# Mutations in a nanobody designed against Xenorhabdus VapA

The target was the putative virulence associated protein VapA from Xenorhabdus.

Target sequence: MIDAINENEIKVQALKVFSKEMQGKLEQNKLDEIYKKFLLGEKGYAYKSRPYITSYVFYTHVELAVSNGFIFIGHGNVVDSPGSGSYWGKLYAKDFDKLRANTDSFWYISDLTSGIFLFFDLNSTLLANFVGFGISSVLSSGTGYGSWSSVH

Starting nanobody, numbered sequentially along the chain as the target is: QVQLVESGGGLVQAGGSLRLSCAASGFTTSIDATRWYRQAPGKEREWVAAIDSSNGETYYADSVKGRFTISRDNAKNTVYLQMNSLKPEDTAVYYCNVIVETEEDPYTEYWGQGTQVTVSA

Here is the predicted structure of the unmutated complex.
């Protein structure tokens, strides 16, 4: 017998964690807007990506290179379990130029089999998301800041 | 219709070897990666090894590095886990897991049923 889990199922589970962590930090209408965009909205264009996450005692480093020649570099001040992770997946963005110009912060969750990264502007508007499956010894979630640049 | 069948588990004495197989069938798109996990009684499931189908790169958990080898036979659509120098701590149900990209673009992971490995002292 085989058991299957598609990326919509991991997205639902991730949003449950996100909502719990953002309770009291974001207004409910903003949380609802993020839900609608992430679960129900148009996915936008898909870019292959292999993100790396490295967690230290006092900070987390994220690199997310995408197939179009751009890379996100981010850091969080969340205390996590030390470790690293790497994922196979896709970054979804409706407007990559807007994404690279306006990204302010990110949220991530890494579990046993999957990882999700959400990218936000200064107003906590969801600009893009990464969904994938991978290898990780980092079993946590967190927030941070970062920006996009070109890779040469 | 898709199936993942693990085989090759059994009882072995410490220091011995086993080779696990994960045979995939019924998949209409290519498998992007195959991973092995294990779960001992009363413990959380943990990752063991992985192979990336696109470039053949292999990855191992620290606890098995140097003792286990993951490999792929594309002609048989089968991934193997060669387990050498087995220890009682390796006793667990071993699960095969694959990641595939579907025709409509969401990734999906599939799990096999598991095969028991028991390592006696």
């Amino acid at each position: 017998m085989i058991d299957a889990i598609n990326e919509n199922e991991i997205k639902v589970q991730a949003l449950k964690v996100f909502s719990k962590e953002m309770q009291g930090k974001l207004e409910q209408n903003k949380l609802d807007e993020i839900y609608k965009k992430f679960l129900l909205g148009e996915k936008g264009y898909a870019y292959k990506s292999r993100p790396y996450i490295t967690s230290y005692v006092f900070y987390t480093h994220v690199e997310l290179a995408v197939s179009n020649g751009f890379i996100f570099i981010g850091h969080g001040n969340v205390v996590d379990s030390p470790g690293s992770g790497s994922y196979w997946g896709k970054l979804y963005a409706k407007d990559f130029d807007k994404l690279r110009a306006n990204t302010d912060s990110f949220w991530y969750i890494s579990d046993l089999t999957s990882g999700i990264f959400l990218f936000f502007d200064l107003n906590s508007t969801l600009l893009a998301n990464f969904v994938g499956f991978g290898i990780s010894s980092v079993l946590s979630s967190g927030t941070g800041y970062g920006s996009w640049s070109s890779v040469h | 219709q898709v199936q993942l069948v693990e085989s090759g588990g059994g009882l072995v004495q410490a220091g011995g070897s086993l080779r696990l197989s994960c045979a995939a069938s019924g998949f209409t798109t290519s498998i992007d990666a195959t991973r092995w996990y294990r779960q001992a009684p009363g413990k959380e499931r943990e990752w063991v090894a992985a192979i990336d189908s696109s470039n053949g790169e292999t990855y191992y958990a620290d606890s098995v590095k140097g003792r286990f080898t993951i490999s792929r036979d594309n002609a048989k659509n089968t991934v193997y886990l060669q387990m050498n120098s087995l220890k009682p701590e390796d006793t667990a149900v071993y699960y095969c897991n694959v990641i595939v990209e579907t025709e409509e673009d969401p990734y999906t992971e599939y799990w096999g049923q598991g095969t028991q490995v028991t390592v006696s002292a």

All structures and outcomes came from comparing computer predictions of the interface, not from measurements.

## Round 1: I to R at position 99

Binder I99, in CDR3, lay against target W88 and F133. Mutation to R was strongly disfavored by the calculation, and the starting design remained the baseline. The variant could not be placed reliably on the target. A long, charged side chain probably suited this aromatic patch less than a compact hydrophobic one.

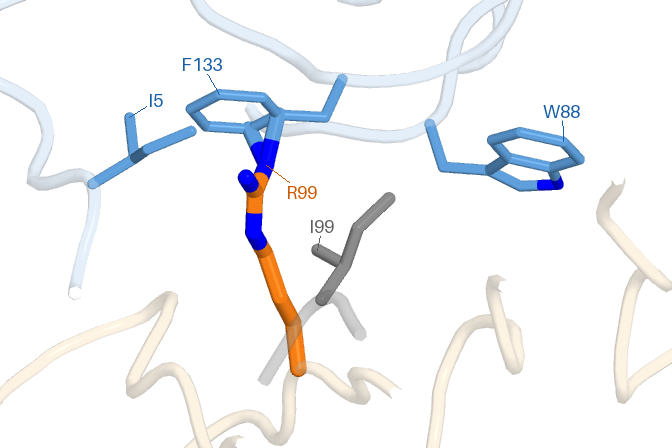
I to R at position 99, with the old side chain in gray, the new one in orange and target I5, W88 and F133 in blue. The close-ups each come from a single predicted structure, whose polar contacts are dashed; only those that persist from model to model count as bonds in the text.

## Round 2: Y to H at position 107

In CDR3, Y107 touched target G89, K90 and F133 and made a backbone hydrogen bond to target E7. H was predicted to be harmful, so Y stayed. No dependable model of the complex emerged, but the smaller, more polar ring may have covered this surface less well in the starting design.

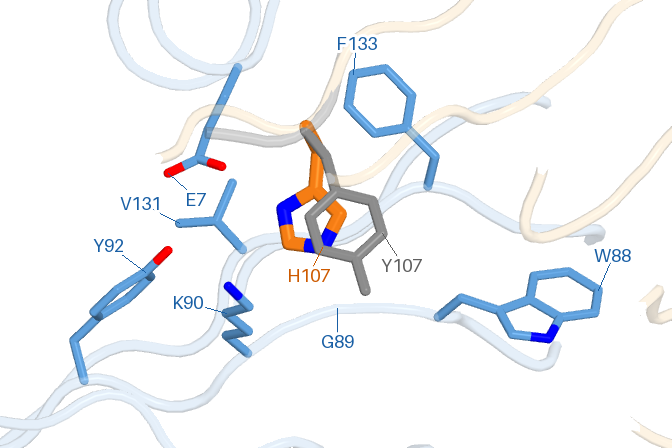
Y to H at position 107, near target E7, G89, K90 and F133.

## Round 3: D to G at position 52

D52, in CDR2, formed a salt bridge with target R50 and both touched and hydrogen-bonded to target W88. The calculation weighed heavily against G, and the baseline was kept. The variant's position on the target was uncertain. Because G has no side chain, loss of the carboxylate's interactions was a likely cause.

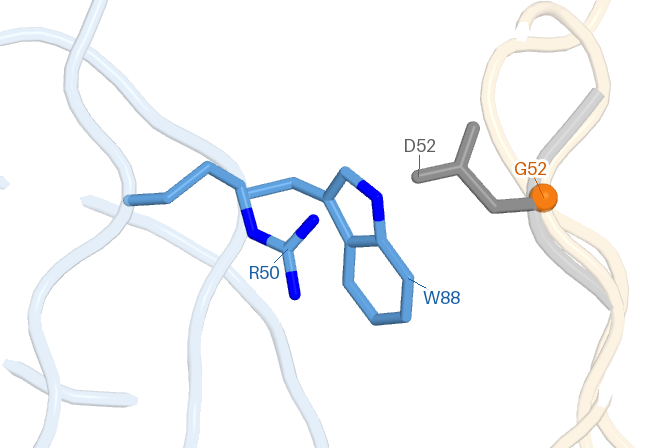
D to G at position 52, with the variant laid onto the earlier design's pose beside target R50 and W88.

## Round 4: E to S at position 109

E109, in CDR3, shared a backbone-to-backbone hydrogen bond with target I5, lay against target I5 and F133, and hydrogen-bonded to target T113. Mutation to S was predicted to be very helpful, and this variant became the baseline.

S109 kept the backbone bond and the contact with F133, while giving up the packing against I5 and the bond to T113. The benefit may have come from removing a negative charge from largely hydrophobic surroundings, where shedding its water would be costly.

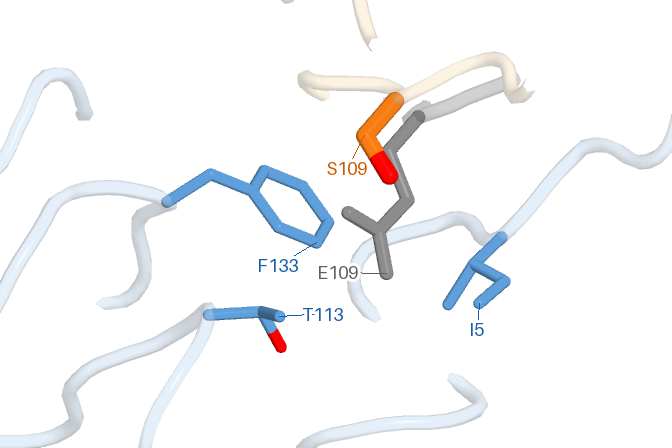
E to S at position 109, with target I5, T113 and F133.

## Round 5: Y to L at position 59

Y59, in CDR2, rested against target I135. L was strongly disfavored and was not carried forward. The prediction gave no trustworthy arrangement from which to read new contacts. Hydrophobicity alone appeared insufficient here, suggesting that the reach, flat ring or hydroxyl of Y mattered.

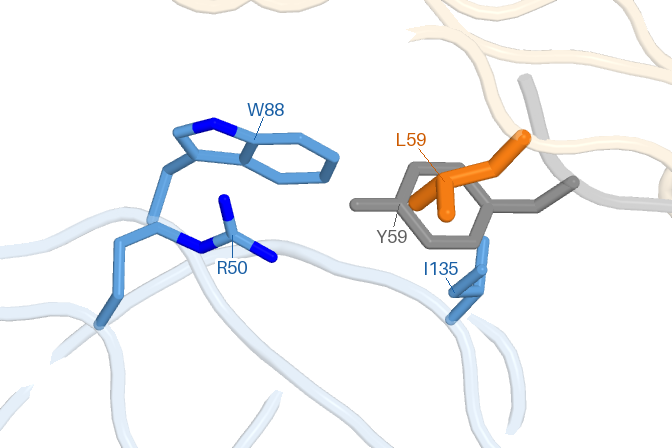
Y to L at position 59, with target R50, W88 and I135.

## Round 6: R to P at position 35

R35, in CDR1, hydrogen-bonded to the backbone of target T113 and G134 and touched target G134 and I135. The calculation favored P, which joined S109 in the baseline.

P35 retained only the contact with I135. Elsewhere, binder W47 met target L112, binder Y59 hydrogen-bonded to target Y52, and binder D105 gained a salt bridge with target K90, while binder Y37 lost a hydrogen bond to the backbone of target L112. Replacing a long, charged residue with a compact nonpolar one may have let the surrounding surfaces settle together.

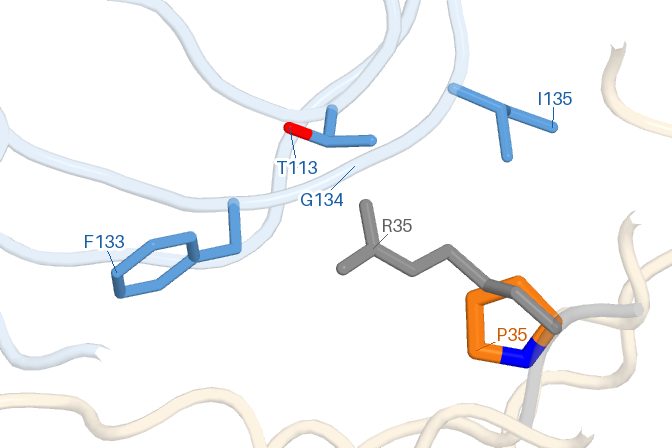
R to P at position 35, alongside target T113, F133, G134 and I135.

## Round 7: S to E at position 109

Binder S109 paired with the backbone of target I5 and touched target F133. Restoring E, now in the presence of binder P35, was predicted to be very harmful, and S was retained. The complex could no longer be modelled with confidence. The result agreed with round 4 and supported the inference that a carboxylate was poorly accommodated here.

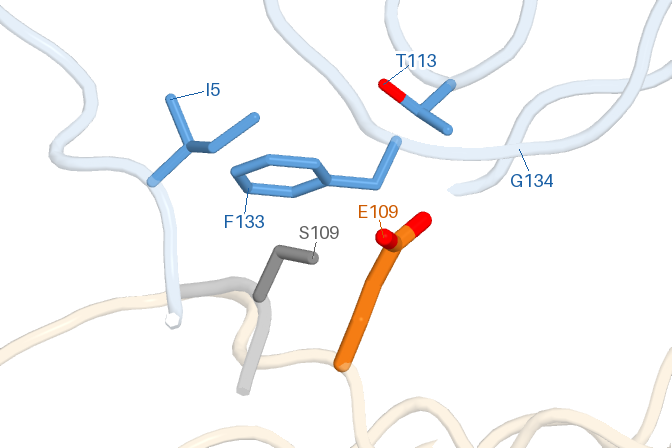
S to E at position 109, with target I5, T113, F133 and G134.

## Round 8: Y to R at position 107

Binder Y107 lay across target W88, G89, K90 and F133, with backbone hydrogen bonding to target E7. R was predicted to be harmless but no improvement, leaving the baseline unchanged.

R107 preserved the backbone bonding and exchanged the ring's packing for contact and a salt bridge with E7, plus a hydrogen bond to the backbone of W88. Among other shifts, binder D32 reached target W88 and binder D105 lost its salt bridge with target K90. The gains and losses apparently balanced.

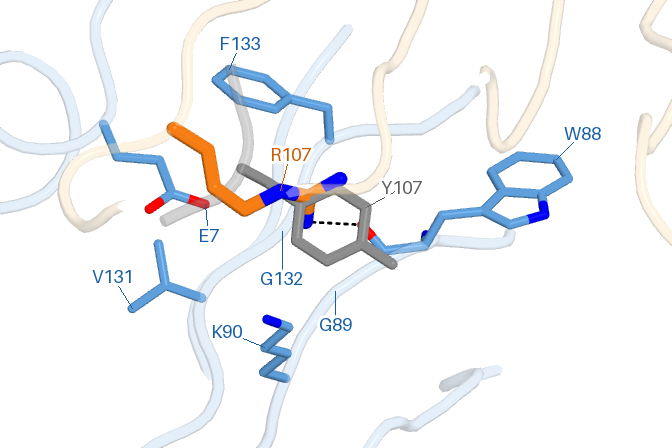
Y to R at position 107, among target E7, W88, G89, K90 and F133.

## Round 9: D to I at position 52

Binder D52 still held its salt bridge with target R50 and its hydrogen bond and packing with target W88. I was disfavored by a wide margin, so D remained.

I52 touched W88 but made neither polar interaction. Binder W111 gained contact with target I5, whereas the links from binder D32, R45 and Y59 to target K48, L112 and Y52, respectively, disappeared. Together with round 3, this suggested that the site depended on the carboxylate, for which hydrophobic bulk was no substitute.

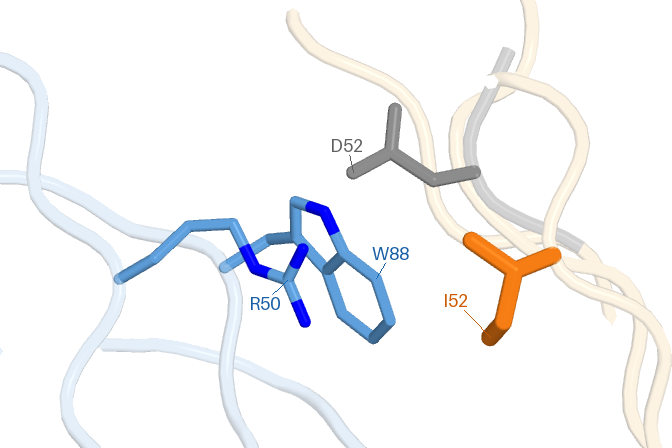
D to I at position 52, beside target R50 and W88.

## Round 10: S to Y at position 109

Binder S109 contacted target F133 and the backbone of target I5. Y was predicted to be harmful and was not adopted.

Y109 kept those interactions and also reached target T113. Binder Y37 and D105 gained polar contacts, but binder R45 and W47 came away from target L112, and binder Y59 lost its hydrogen bond to target Y52. The large ring may have shifted the nanobody at the expense of more distant contacts.

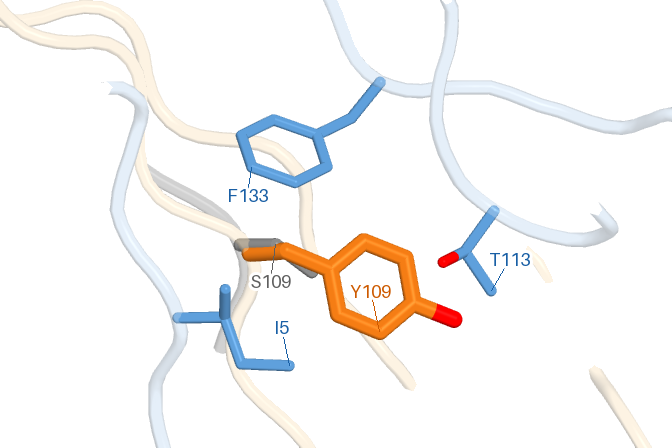
S to Y at position 109, near target I5, T113 and F133.

## Round 11: Y to H at position 107

Binder Y107, bonded through its backbone to target E7 and covering target W88, G89, K90 and F133, was again mutated to H. The calculation showed no clear preference, and the baseline kept Y.

H107 maintained the backbone bonding and the contacts with G89, K90 and F133. It left W88 but added packing and a hydrogen bond with E7. Since the same mutation was disfavored in round 2, the interface with binder S109 and P35 seemed more tolerant, although neither residue could be credited alone.

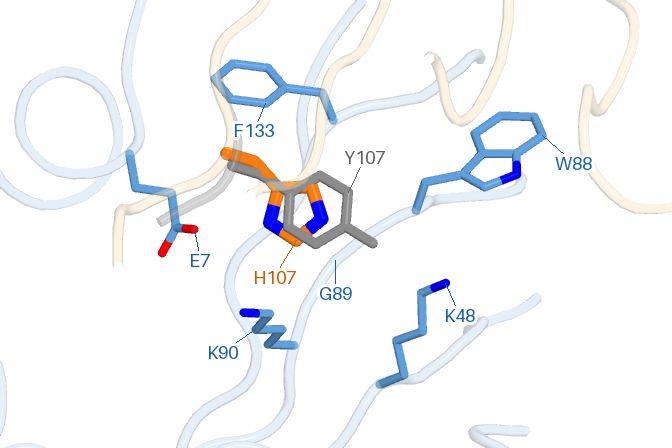
Y to H at position 107, with target E7, W88, G89, K90 and F133.

## Round 12: E to D at position 57

E57, in CDR2, only grazed target Y52. Shortening it to D was predicted to be harmless, with no gain to warrant a new baseline. D57 made no consistent contact with the target. The mutation preserved the charge at a peripheral position, which probably explained its lack of effect.

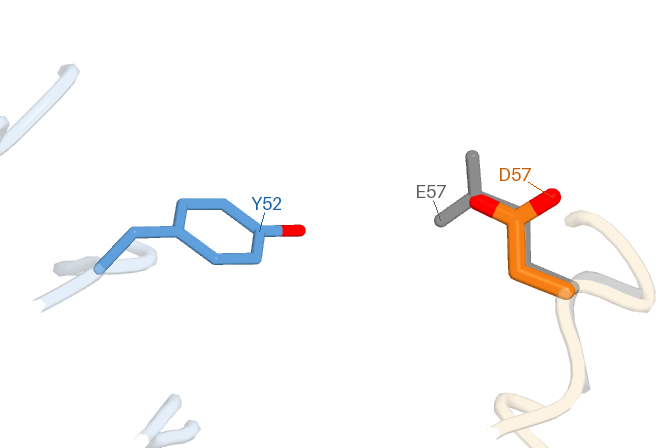
E to D at position 57, with target Y52.

## Round 13: P to A at position 106

P106, in CDR3, sat against target E7. A was favored by the calculation and entered the baseline.

A106 still touched E7. Its neighbor D105 gained a backbone hydrogen bond to target Y92, while binder Y107 lost its backbone-to-backbone bond with target E7. Removing the rigid ring may have allowed a better loop conformation, though this exchange of contacts did not by itself explain the gain.

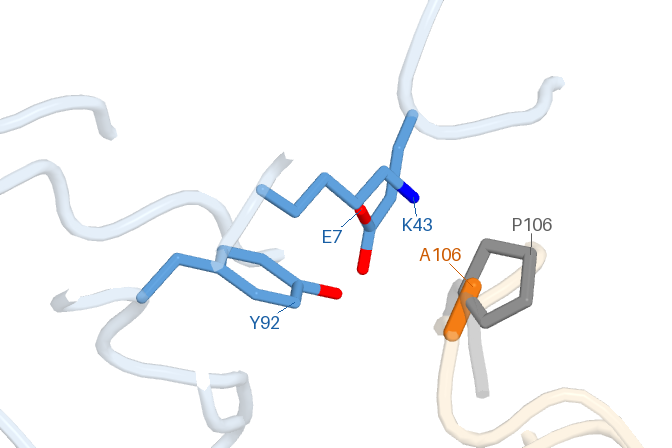
P to A at position 106, near target E7, K43 and Y92.

## Round 14: A to I at position 33

A33, in CDR1, touched target W88. The calculation disfavored I, and A was kept.

I33 also touched W88, but binder D52 and I99 no longer packed against that ring. I99 picked up contact with target G134, and binder R45 left target L112. The branched side chain probably crowded a space shared by several binder residues.

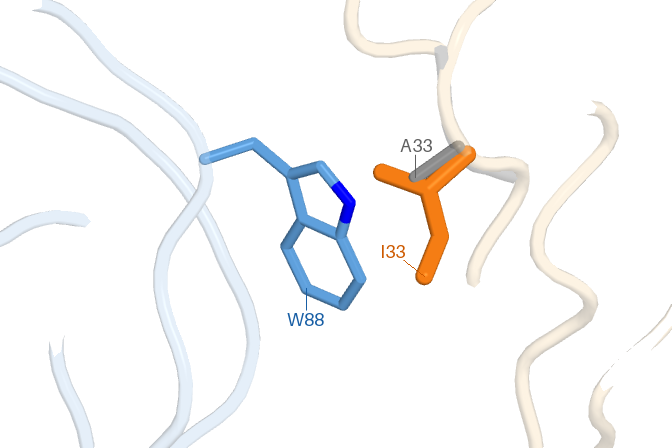
A to I at position 33, beside target W88.

## Round 15: S to L at position 109

Binder S109 remained against target F133 and bonded to the backbone of target I5. L was predicted to be neutral, so S stayed in the baseline.

L109 preserved these interactions and added packing against target I5 and T113, without a net benefit. A medium-sized hydrophobic residue evidently fitted, which suggested that E had been disfavored more for its charge than for its size.

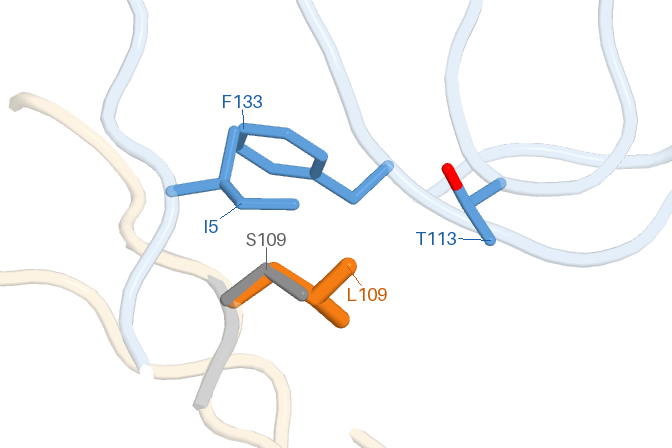
S to L at position 109, with target I5, T113 and F133.

## The design with R to P at 35, P to A at 106 and E to S at 109

The best design carried the mutations from rounds 4, 6 and 13. It was strongly favored over the starting nanobody, and its interface was predicted with confidence.

Final sequence: QVQLVESGGGLVQAGGSLRLSCAASGFTTSIDATPWYRQAPGKEREWVAAIDSSNGETYYADSVKGRFTISRDNAKNTVYLQMNSLKPEDTAVYYCNVIVETEEDAYTSYWGQGTQVTVSA

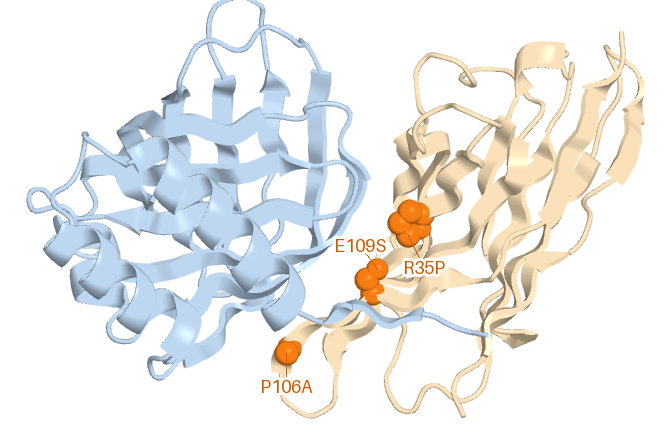
The whole final complex, with the target in pale blue, the binder in pale orange and the side chains that differ from the start as orange spheres.

## What the predictions favored against VapA

The predictions favored a close fit around target W88 and F133: hydrophobic I at binder position 99, small A at 33, and D at 52 to bond with target W88 and R50. Beside target I135, they preferred aromatic Y to L at binder position 59, and compact P to R at 35.

In the modelled complex, binder Y107, S109 and W111 followed the target's N-terminal segment through backbone hydrogen bonds to E7, I5 and D3. Binder position 109 suited an uncharged side chain of small or medium size, and 106 did better with A than P. Position 107 accepted Y, H or R once S109 and P35 were present, while 57 accepted either acidic residue. Framework residues Y37, R45 and W47 covered target L112, but their importance went untested.

The mutations to avoid, according to the calculation, were those that placed R at binder position 99 or E at 109 against the hydrophobic patch, removed the carboxylate at 52, replaced the ring at 59 with L, or added too much bulk, as I at 33 and Y at 109 appeared to do.